Engineer: The target is isopentenyl-diphosphate Delta-isomerase from Pseudomonas: MEETLILVDENDNETGSAQKLLIHQQGLRHRAFSIFIFDGQGRLLLQQRALGKYHSQGLWTNTCCGHPRLGEQIHTAAQRRLFEEMGLTCPLTKVASLLYREQVSNDLIEHEFDHLFVGTSDTQPVANPEEALAWAWLPLSDIPGRIAAEPDKYTIWFRKIFDTYTLTGLRAWQKIALAAPSTSHLGEPTEFKKIGG

The starting nanobody, numbered sequentially along its chain, is: EVQLLESGGGEVQPGGSLRLSCAASGFTLSDYQMSWYRQAPGKQREWVSVINTEGVTLYAESVKGRFTISRDNAKNTLYLQMSSLRAEDTAVYYCVRLDGSLRSPDEEPDFYWGQGTLVTVKP

Here is the predicted structure of the unmutated complex.
Amino acid sequence: MEETLILVDENDNETGSAQKLLIHQQGLRHRAFSIFIFDGQGRLLLQQRALGKYHSQGLWTNTCCGHPRLGEQIHTAAQRRLFEEMGLTCPLTKVASLLYREQVSNDLIEHEFDHLFVGTSDTQPVANPEEALAWAWLPLSDIPGRIAAEPDKYTIWFRKIFDTYTLTGLRAWQKIALAAPSTSHLGEPTEFKKIGG
Amino acid sequence: EVQLLESGGGEVQPGGSLRLSCAASGFTLSDYQMSWYRQAPGKQREWVSVINTEGVTLYAESVKGRFTISRDNAKNTLYLQMSSLRAEDTAVYYCVRLDGSLRSPDEEPDFYWGQGTLVTVKP
Repeated sequence: MEETLILVDENDNETGSAQKLLIHQQGLRHRAFSIFIFDGQGRLLLQQRALGKYHSQGLWTNTCCGHPRLGEQIHTAAQRRLFEEMGLTCPLTKVASLLYREQVSNDLIEHEFDHLFVGTSDTQPVANPEEALAWAWLPLSDIPGRIAAEPDKYTIWFRKIFDTYTLTGLRAWQKIALAAPSTSHLGEPTEFKKIGG
Repeated sequence: EVQLLESGGGEVQPGGSLRLSCAASGFTLSDYQMSWYRQAPGKQREWVSVINTEGVTLYAESVKGRFTISRDNAKNTLYLQMSSLRAEDTAVYYCVRLDGSLRSPDEEPDFYWGQGTLVTVKP
């Protein structure tokens, strides 16, 4: 495996690096980001993960996830990956950080310091089919019920984010995204820490 | 009745160029995301390029700067212009219709594959 990821402590201080497969086999904490894109009506863009993905194949999740490269700033990495995976370019605002550790397959663990970003898009995605095989725009209010009815259709981390921040927290993120672009927002960043716990 | 017919394959020297065509019938090509995939002998199929309904394109890293996807809506035809060809580009190339814009997670994406056209880059 050739991709190298940034290892971090629970405060996001860099502690080293390791290859992606080893990180997921041993459950090593690494830096990551998750992106939530809303349309003008406030619907959230979900993707369905490609069948060739390393884990959680075919499951529905937030707009885009990824990892920074060595030496890459997290905001830059999020913007780069959003384009590479979903063909979208838009301003991104950090709204939260989430530490989590979850088994994602028999042999693989996701253990991340996850930087959570929001943005808006007026254009449809063009999905890189190696990463995503489908997408859909859903009202936020529909998502908790869908997860409750069919939890196995959604990634563990997507479910964890809704459990942690609740619909109320995601609506706060939606308001932030729809209010952009505001430079005062970037100069006085607000980060939602574990809003629901 | 959905059909995708690829053409334009053949033998070419390294550094050469080819243009692949994919004639679509049974549907309006501009209503769908369209893609090229390829499969080298003994290898798995791999994605090459995609164009969405609005003309936005993405490319696999291995072909960026060398291949260009395009379409002619009047002819209902998808194209792949290949240049600077290398031995590793030798493969059967497939035209694919992708229907991944879903109303909800209750739906399934559809993929329709052409029969393929062979590109051989000689040593």

Analyst: Every structure and every effect on binding here is a computational prediction, not a measurement.

Engineer: Compare the N52V mutant, in CDR2, with the starting design: which binds more tightly?

Analyst: The starting design is predicted to, by far, so it remains the incumbent. Binder N52 rests against target V126. With valine, the binder cannot be placed reliably on the target, so there are no new contacts to explain the loss.

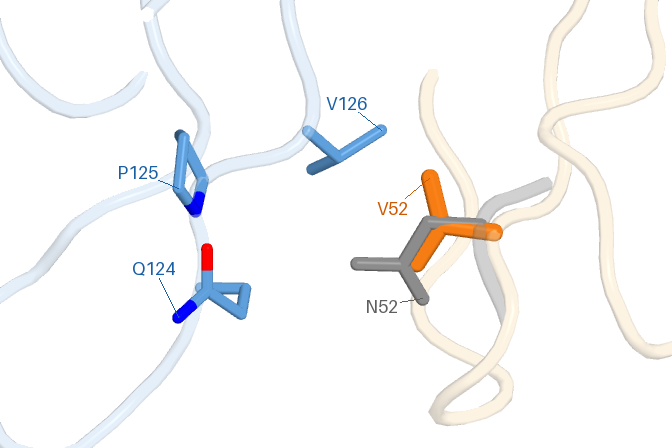
N52V laid onto the earlier pose, with the old side chain gray, the new one orange and target Q124, P125 and V126 blue. In every panel, a dashed line is a polar contact in that particular model; the text follows the consensus of the predictions, so the two can differ.

Engineer: With D110K in CDR3, is binding tightened or loosened?

Analyst: Tightened, by the look of the prediction, and D110K is carried forward. Neither side chain keeps a steady hold on the target, so contacts don't explain the gain. Reversing the charge may influence the loop's shape or longer-range electrostatics.

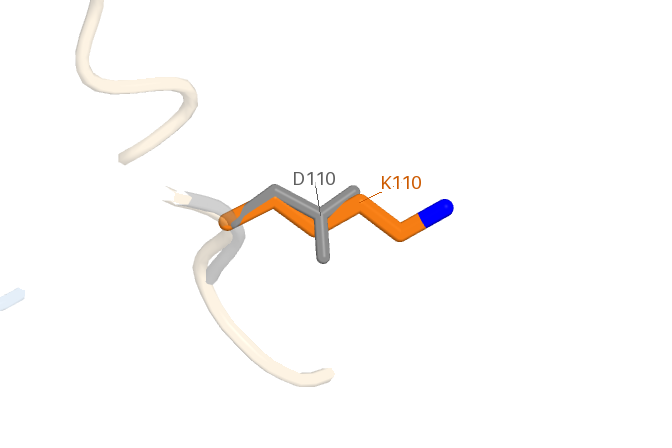
D110K, with no target residue near enough to draw.

Engineer: Before I put Q33I on the order sheet, does this CDR1 edit hurt binding?

Analyst: Yes, predicted binding suffers. Isoleucine lies against target W135 as glutamine does, but binder N52 loses a hydrogen bond to the backbone of target P125. The branched hydrophobic side chain may disturb how the neighbouring CDR2 sits.

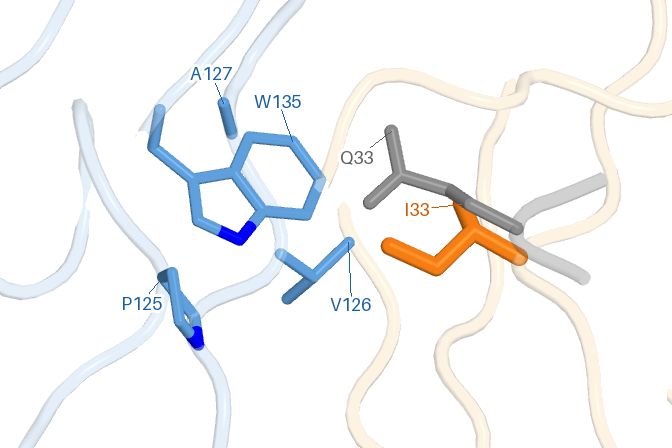
Q33I beside target P125, V126, A127 and W135.

Engineer: Does the nanobody bind better with E54R in CDR2?

Analyst: No, it is predicted to bind worse. Both residues touch target T123 and hydrogen-bond to the backbone of target Q124. With those contacts unchanged, arginine's positive charge or greater length is only a possible cause.

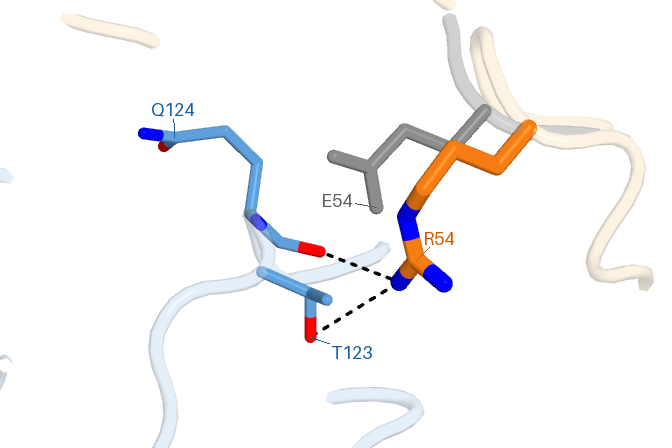
E54R beside target T123 and Q124.

Engineer: Which binds more tightly, the CDR2 mutant L58K or the incumbent?

Analyst: The incumbent, according to the prediction. Leucine nestles against target F83, G87, V126 and N128, and lysine trades that packing for a hydrogen bond to the F83 backbone. Binder V50 also leaves target V126, and binder N52 loses its bond to target P125. The new bond apparently cannot repay those losses.

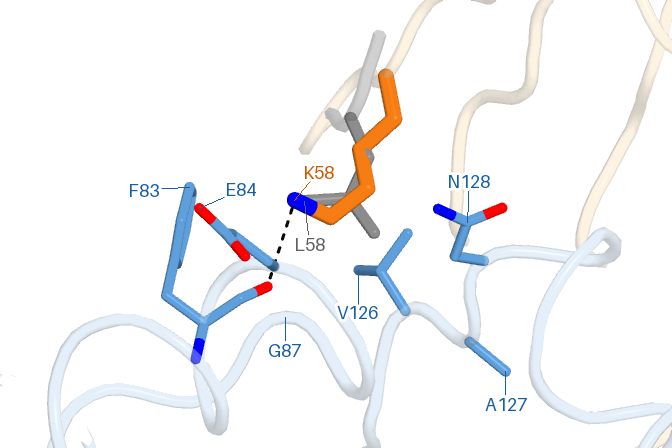
L58K among target F83, G87, V126 and N128.

Engineer: Does E54S tighten or loosen binding?

Analyst: Seemingly neither, as modelled, so the incumbent stays. The short serine gives up glutamate's contact with target T123 and its bond to the Q124 backbone. That suggests these contacts contribute little, and that arginine's penalty comes from something it adds.

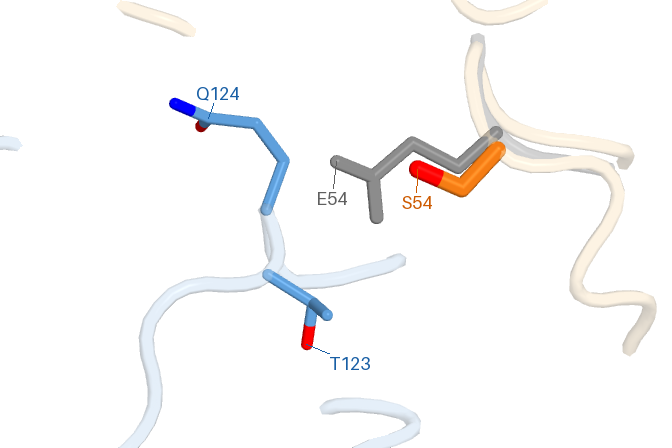
E54S beside target T123 and Q124.

Engineer: Before I order G100Q, in CDR3, does it hurt binding?

Analyst: No, it is predicted to help, and it joins D110K in the incumbent. Glycine offers only a backbone-to-backbone hydrogen bond with target W135. Glutamine keeps that, lies against target P129 and W135, and hydrogen-bonds to the target backbone at A127, A132 and L133. Its amide plausibly satisfies backbone groups that glycine cannot reach. Elsewhere, binder S101 gains a bond to target W135, while binder W47 loses contact with target P129 and E130.

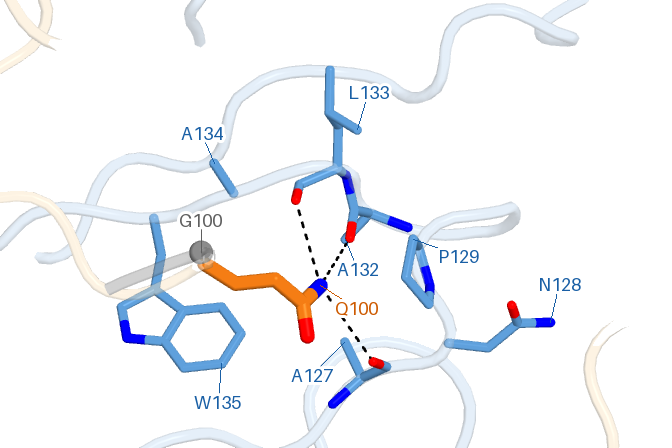
G100Q among target A127, P129, A132, L133 and W135.

Engineer: Is binding better with L58R?

Analyst: No, it is computed to be about the same, so leucine stays. Here leucine touches target F83 and V126. Arginine lies along target G87 and V126 and hydrogen-bonds to the backbone of F83, E84 and V126. Its guanidinium group can bond more widely than lysine's amine, which may offset losses such as binder N52's bond to target Q124.

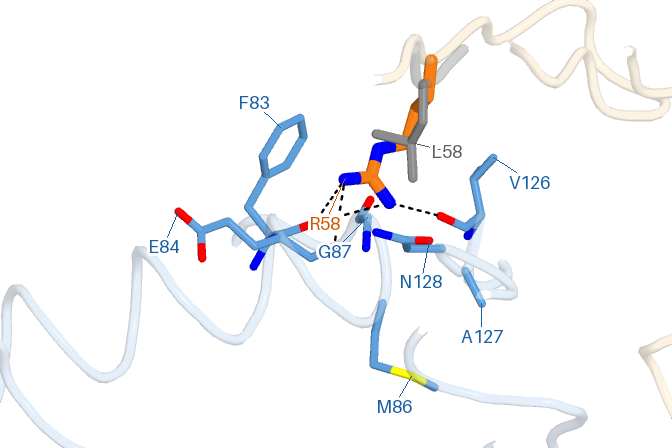
L58R among target F83, E84, G87 and V126.

Engineer: Compare P109D, in CDR3, with the incumbent: which binds more tightly?

Analyst: The incumbent, by a large predicted margin. Proline sits against target L133 and A134, which aspartate only grazes. Binder Q33 and L98 also lose their packing, and binder N52 its bond to target P125. A carboxylate probably suits this nonpolar stretch of strand poorly, and proline's rigidity may help shape the loop.

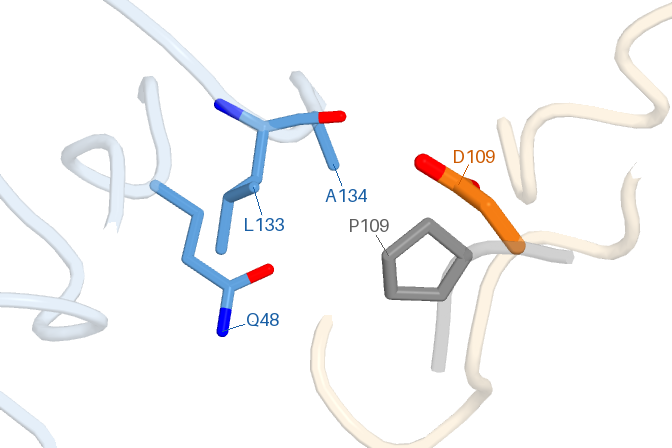
P109D beside target Q48, L133 and A134.

Engineer: With Q33L, is binding tightened or loosened?

Analyst: Loosened, going by the prediction. Leucine keeps the contact with target W135 and adds V126, but binder Q100 loses its bond to target A127, and binder L98 comes away from target P129. As with isoleucine, a sizeable hydrophobic group here may unsettle its neighbours.

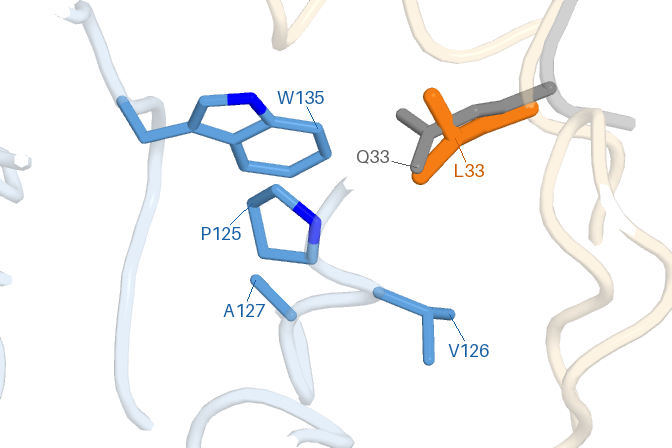
Q33L beside target P125, V126, A127 and W135.

Engineer: Before Q33T goes on the order sheet, does it hurt binding?

Analyst: No, predicted binding improves, and the incumbent becomes Q33T/G100Q/D110K. Threonine gives up target W135 and only brushes V126, so its own contacts don't explain the gain. Binder W47 regains target P129 and E130, and binder L58 regains target N128, but that happens with Q33L too. A small polar residue may simply be easier to accommodate.

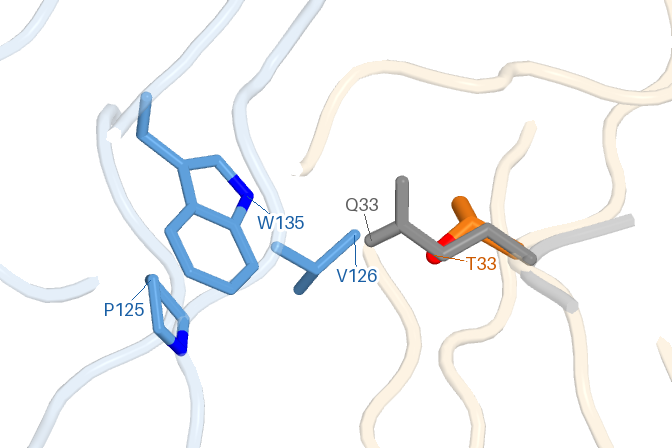
Q33T beside target P125, V126 and W135.

Engineer: Does the nanobody bind better with S104L in CDR3?

Analyst: No, the prediction is about the same, and serine stays. Serine skims target A136, L138 and R146, and leucine merely skims the latter two. The added hydrophobic bulk seems to find nowhere to bury itself.

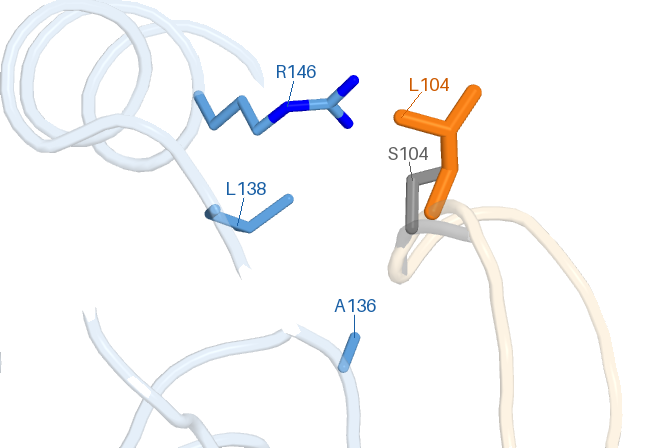
S104L near target A136, L138 and R146.

Engineer: Next door is R103E. Does that mutant or the incumbent bind more tightly?

Analyst: Neither; they look equivalent in the prediction, so the incumbent stands. Both side chains are at the fringe of target A136, W137 and L138, probably too loosely engaged for the charge reversal to matter.

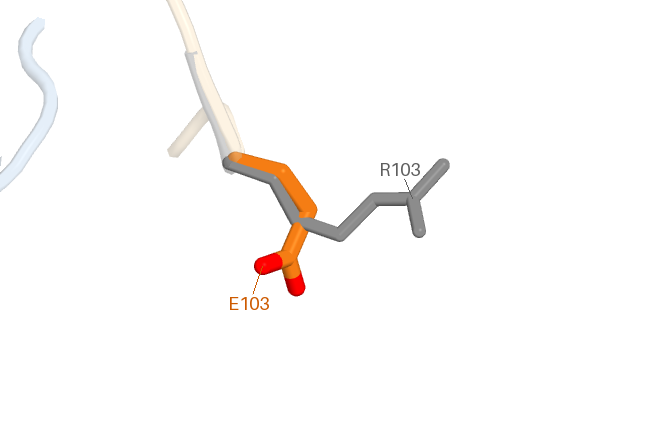
R103E, with no target residue near enough to draw.

Engineer: Does L58F tighten or loosen binding?

Analyst: It loosens predicted binding greatly. Phenylalanine keeps target F83 and V126 but drops leucine's contacts with G87 and N128. Binder V50 leaves target V126, and binder N52 loses its bonds to both target Q124 and P125. The rigid ring may push CDR2 out of place, without the compensating bonds that flexible arginine makes.

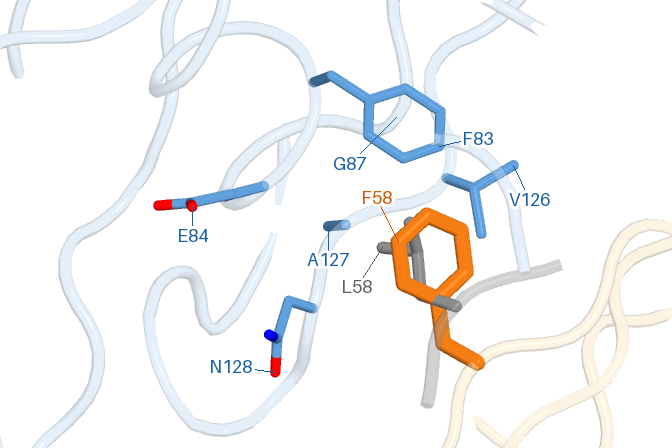
L58F among target F83, G87, V126 and N128.

Engineer: If I order L102M, in CDR3, does binding suffer?

Analyst: No, it is expected to be essentially neutral, and leucine is retained. Methionine preserves the packing against target W60 and the backbone pairing with W135, while losing A134. Binder T53 gains a bond to target Q124, and binder P105 reaches target Y154. Either hydrophobic side chain seems adequate.

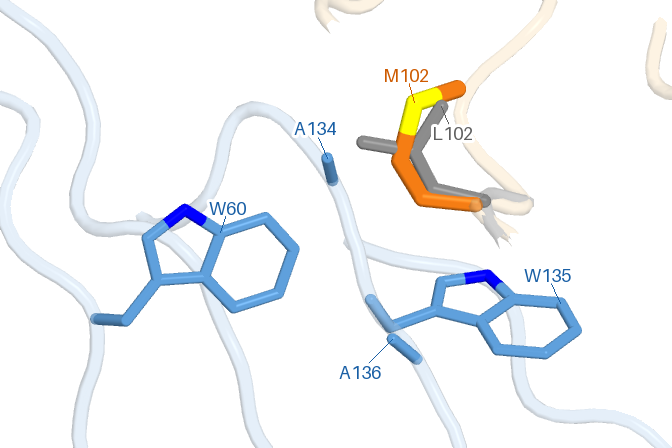
L102M beside target W60, A134 and W135.

Engineer: Is binding better with Q100M?

Analyst: No, worse, as modelled. In the incumbent, glutamine's side chain hydrogen-bonds to target W135 and the A127 backbone. Methionine keeps the main-chain pairing with W135 and lies against target A127, P129 and L133, but lacks those side-chain bonds. Since the two are similar in size, the amide probably matters beyond filling space.

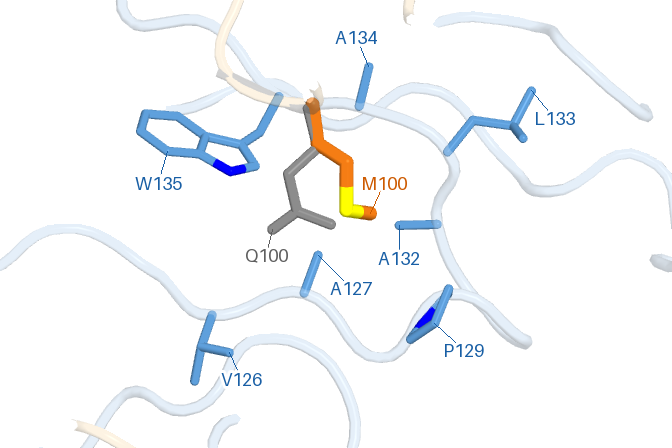
Q100M among target A127, P129, L133 and W135.

Engineer: Compare S101N, also in CDR3, with the incumbent: which binds more tightly?

Analyst: The incumbent is predicted to. Asparagine retains serine's contact with target W135 and adds a hydrogen bond to it. However, binder Q100 swaps its side-chain bonds with target A127 and W135 for bonds to the A132 and L133 backbone. The adjacent amides may compete for W135.

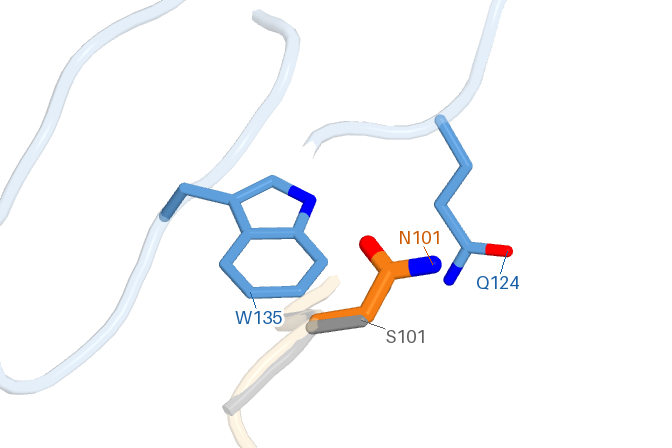
S101N beside target Q124 and W135.

Engineer: With N52V on the present incumbent, is binding tightened or loosened?

Analyst: Sharply loosened, the prediction says. Valine still touches target V126 but cannot make asparagine's hydrogen bonds to the Q124 and P125 backbone. Binder V50 loses target V126, and binder E54 loses target T123 and its bond to Q124. The asparagine likely anchors CDR2, which also fits this edit's earlier result.

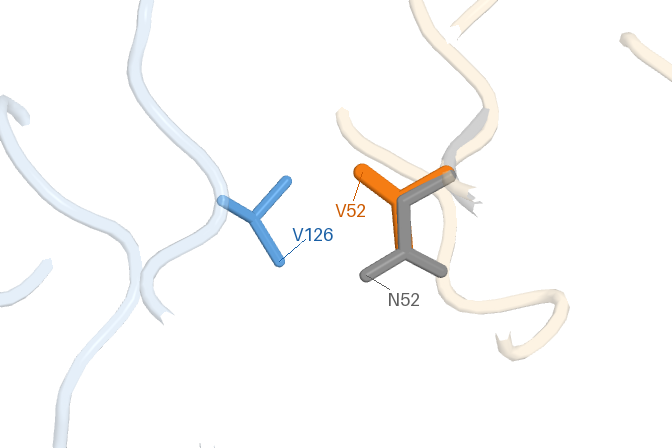
N52V beside target V126, with the old binder laid onto the new pose.

Engineer: Which design is best overall?

Analyst: Q33T/G100Q/D110K, which has a confidently modelled interface and is predicted to bind far better than the start: EVQLLESGGGEVQPGGSLRLSCAASGFTLSDYTMSWYRQAPGKQREWVSVINTEGVTLYAESVKGRFTISRDNAKNTLYLQMSSLRAEDTAVYYCVRLDQSLRSPDEEPKFYWGQGTLVTVKP

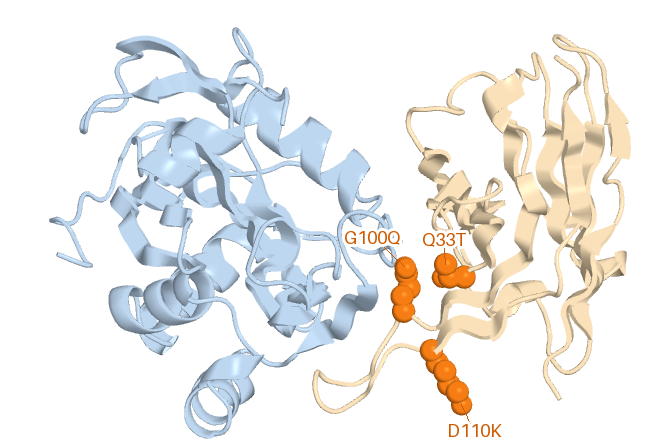
The whole final complex, with the target pale blue, the binder pale orange and the Q33T/G100Q/D110K side chains as orange spheres.

Engineer: What does this target want from a binder?

Analyst: The predictions favor amides that reach the target's exposed backbone: binder N52 at target Q124 and P125, and binder Q100 at target A127, with a further bond to W135. Around these they favor compact nonpolar packing, with binder L58 against target F83 and V126, binder P109 against target L133 and A134, and leucine or methionine at binder 102 against target W60. Arginine is an even trade at binder 58. Binder W47 also covers target N128 to E130, and binder D106 forms salt bridges with target R146 and K153, though no mutant tests either.

Away from the main contacts, the predictions prefer threonine at binder 33 and lysine at 110, and are indifferent to E54S, R103E and S104L. They disfavor hydrophobic replacements for the amides at binder 52 and 100, leucine or isoleucine at 33, phenylalanine or lysine at 58, arginine at 54, asparagine at 101 and aspartate at 109.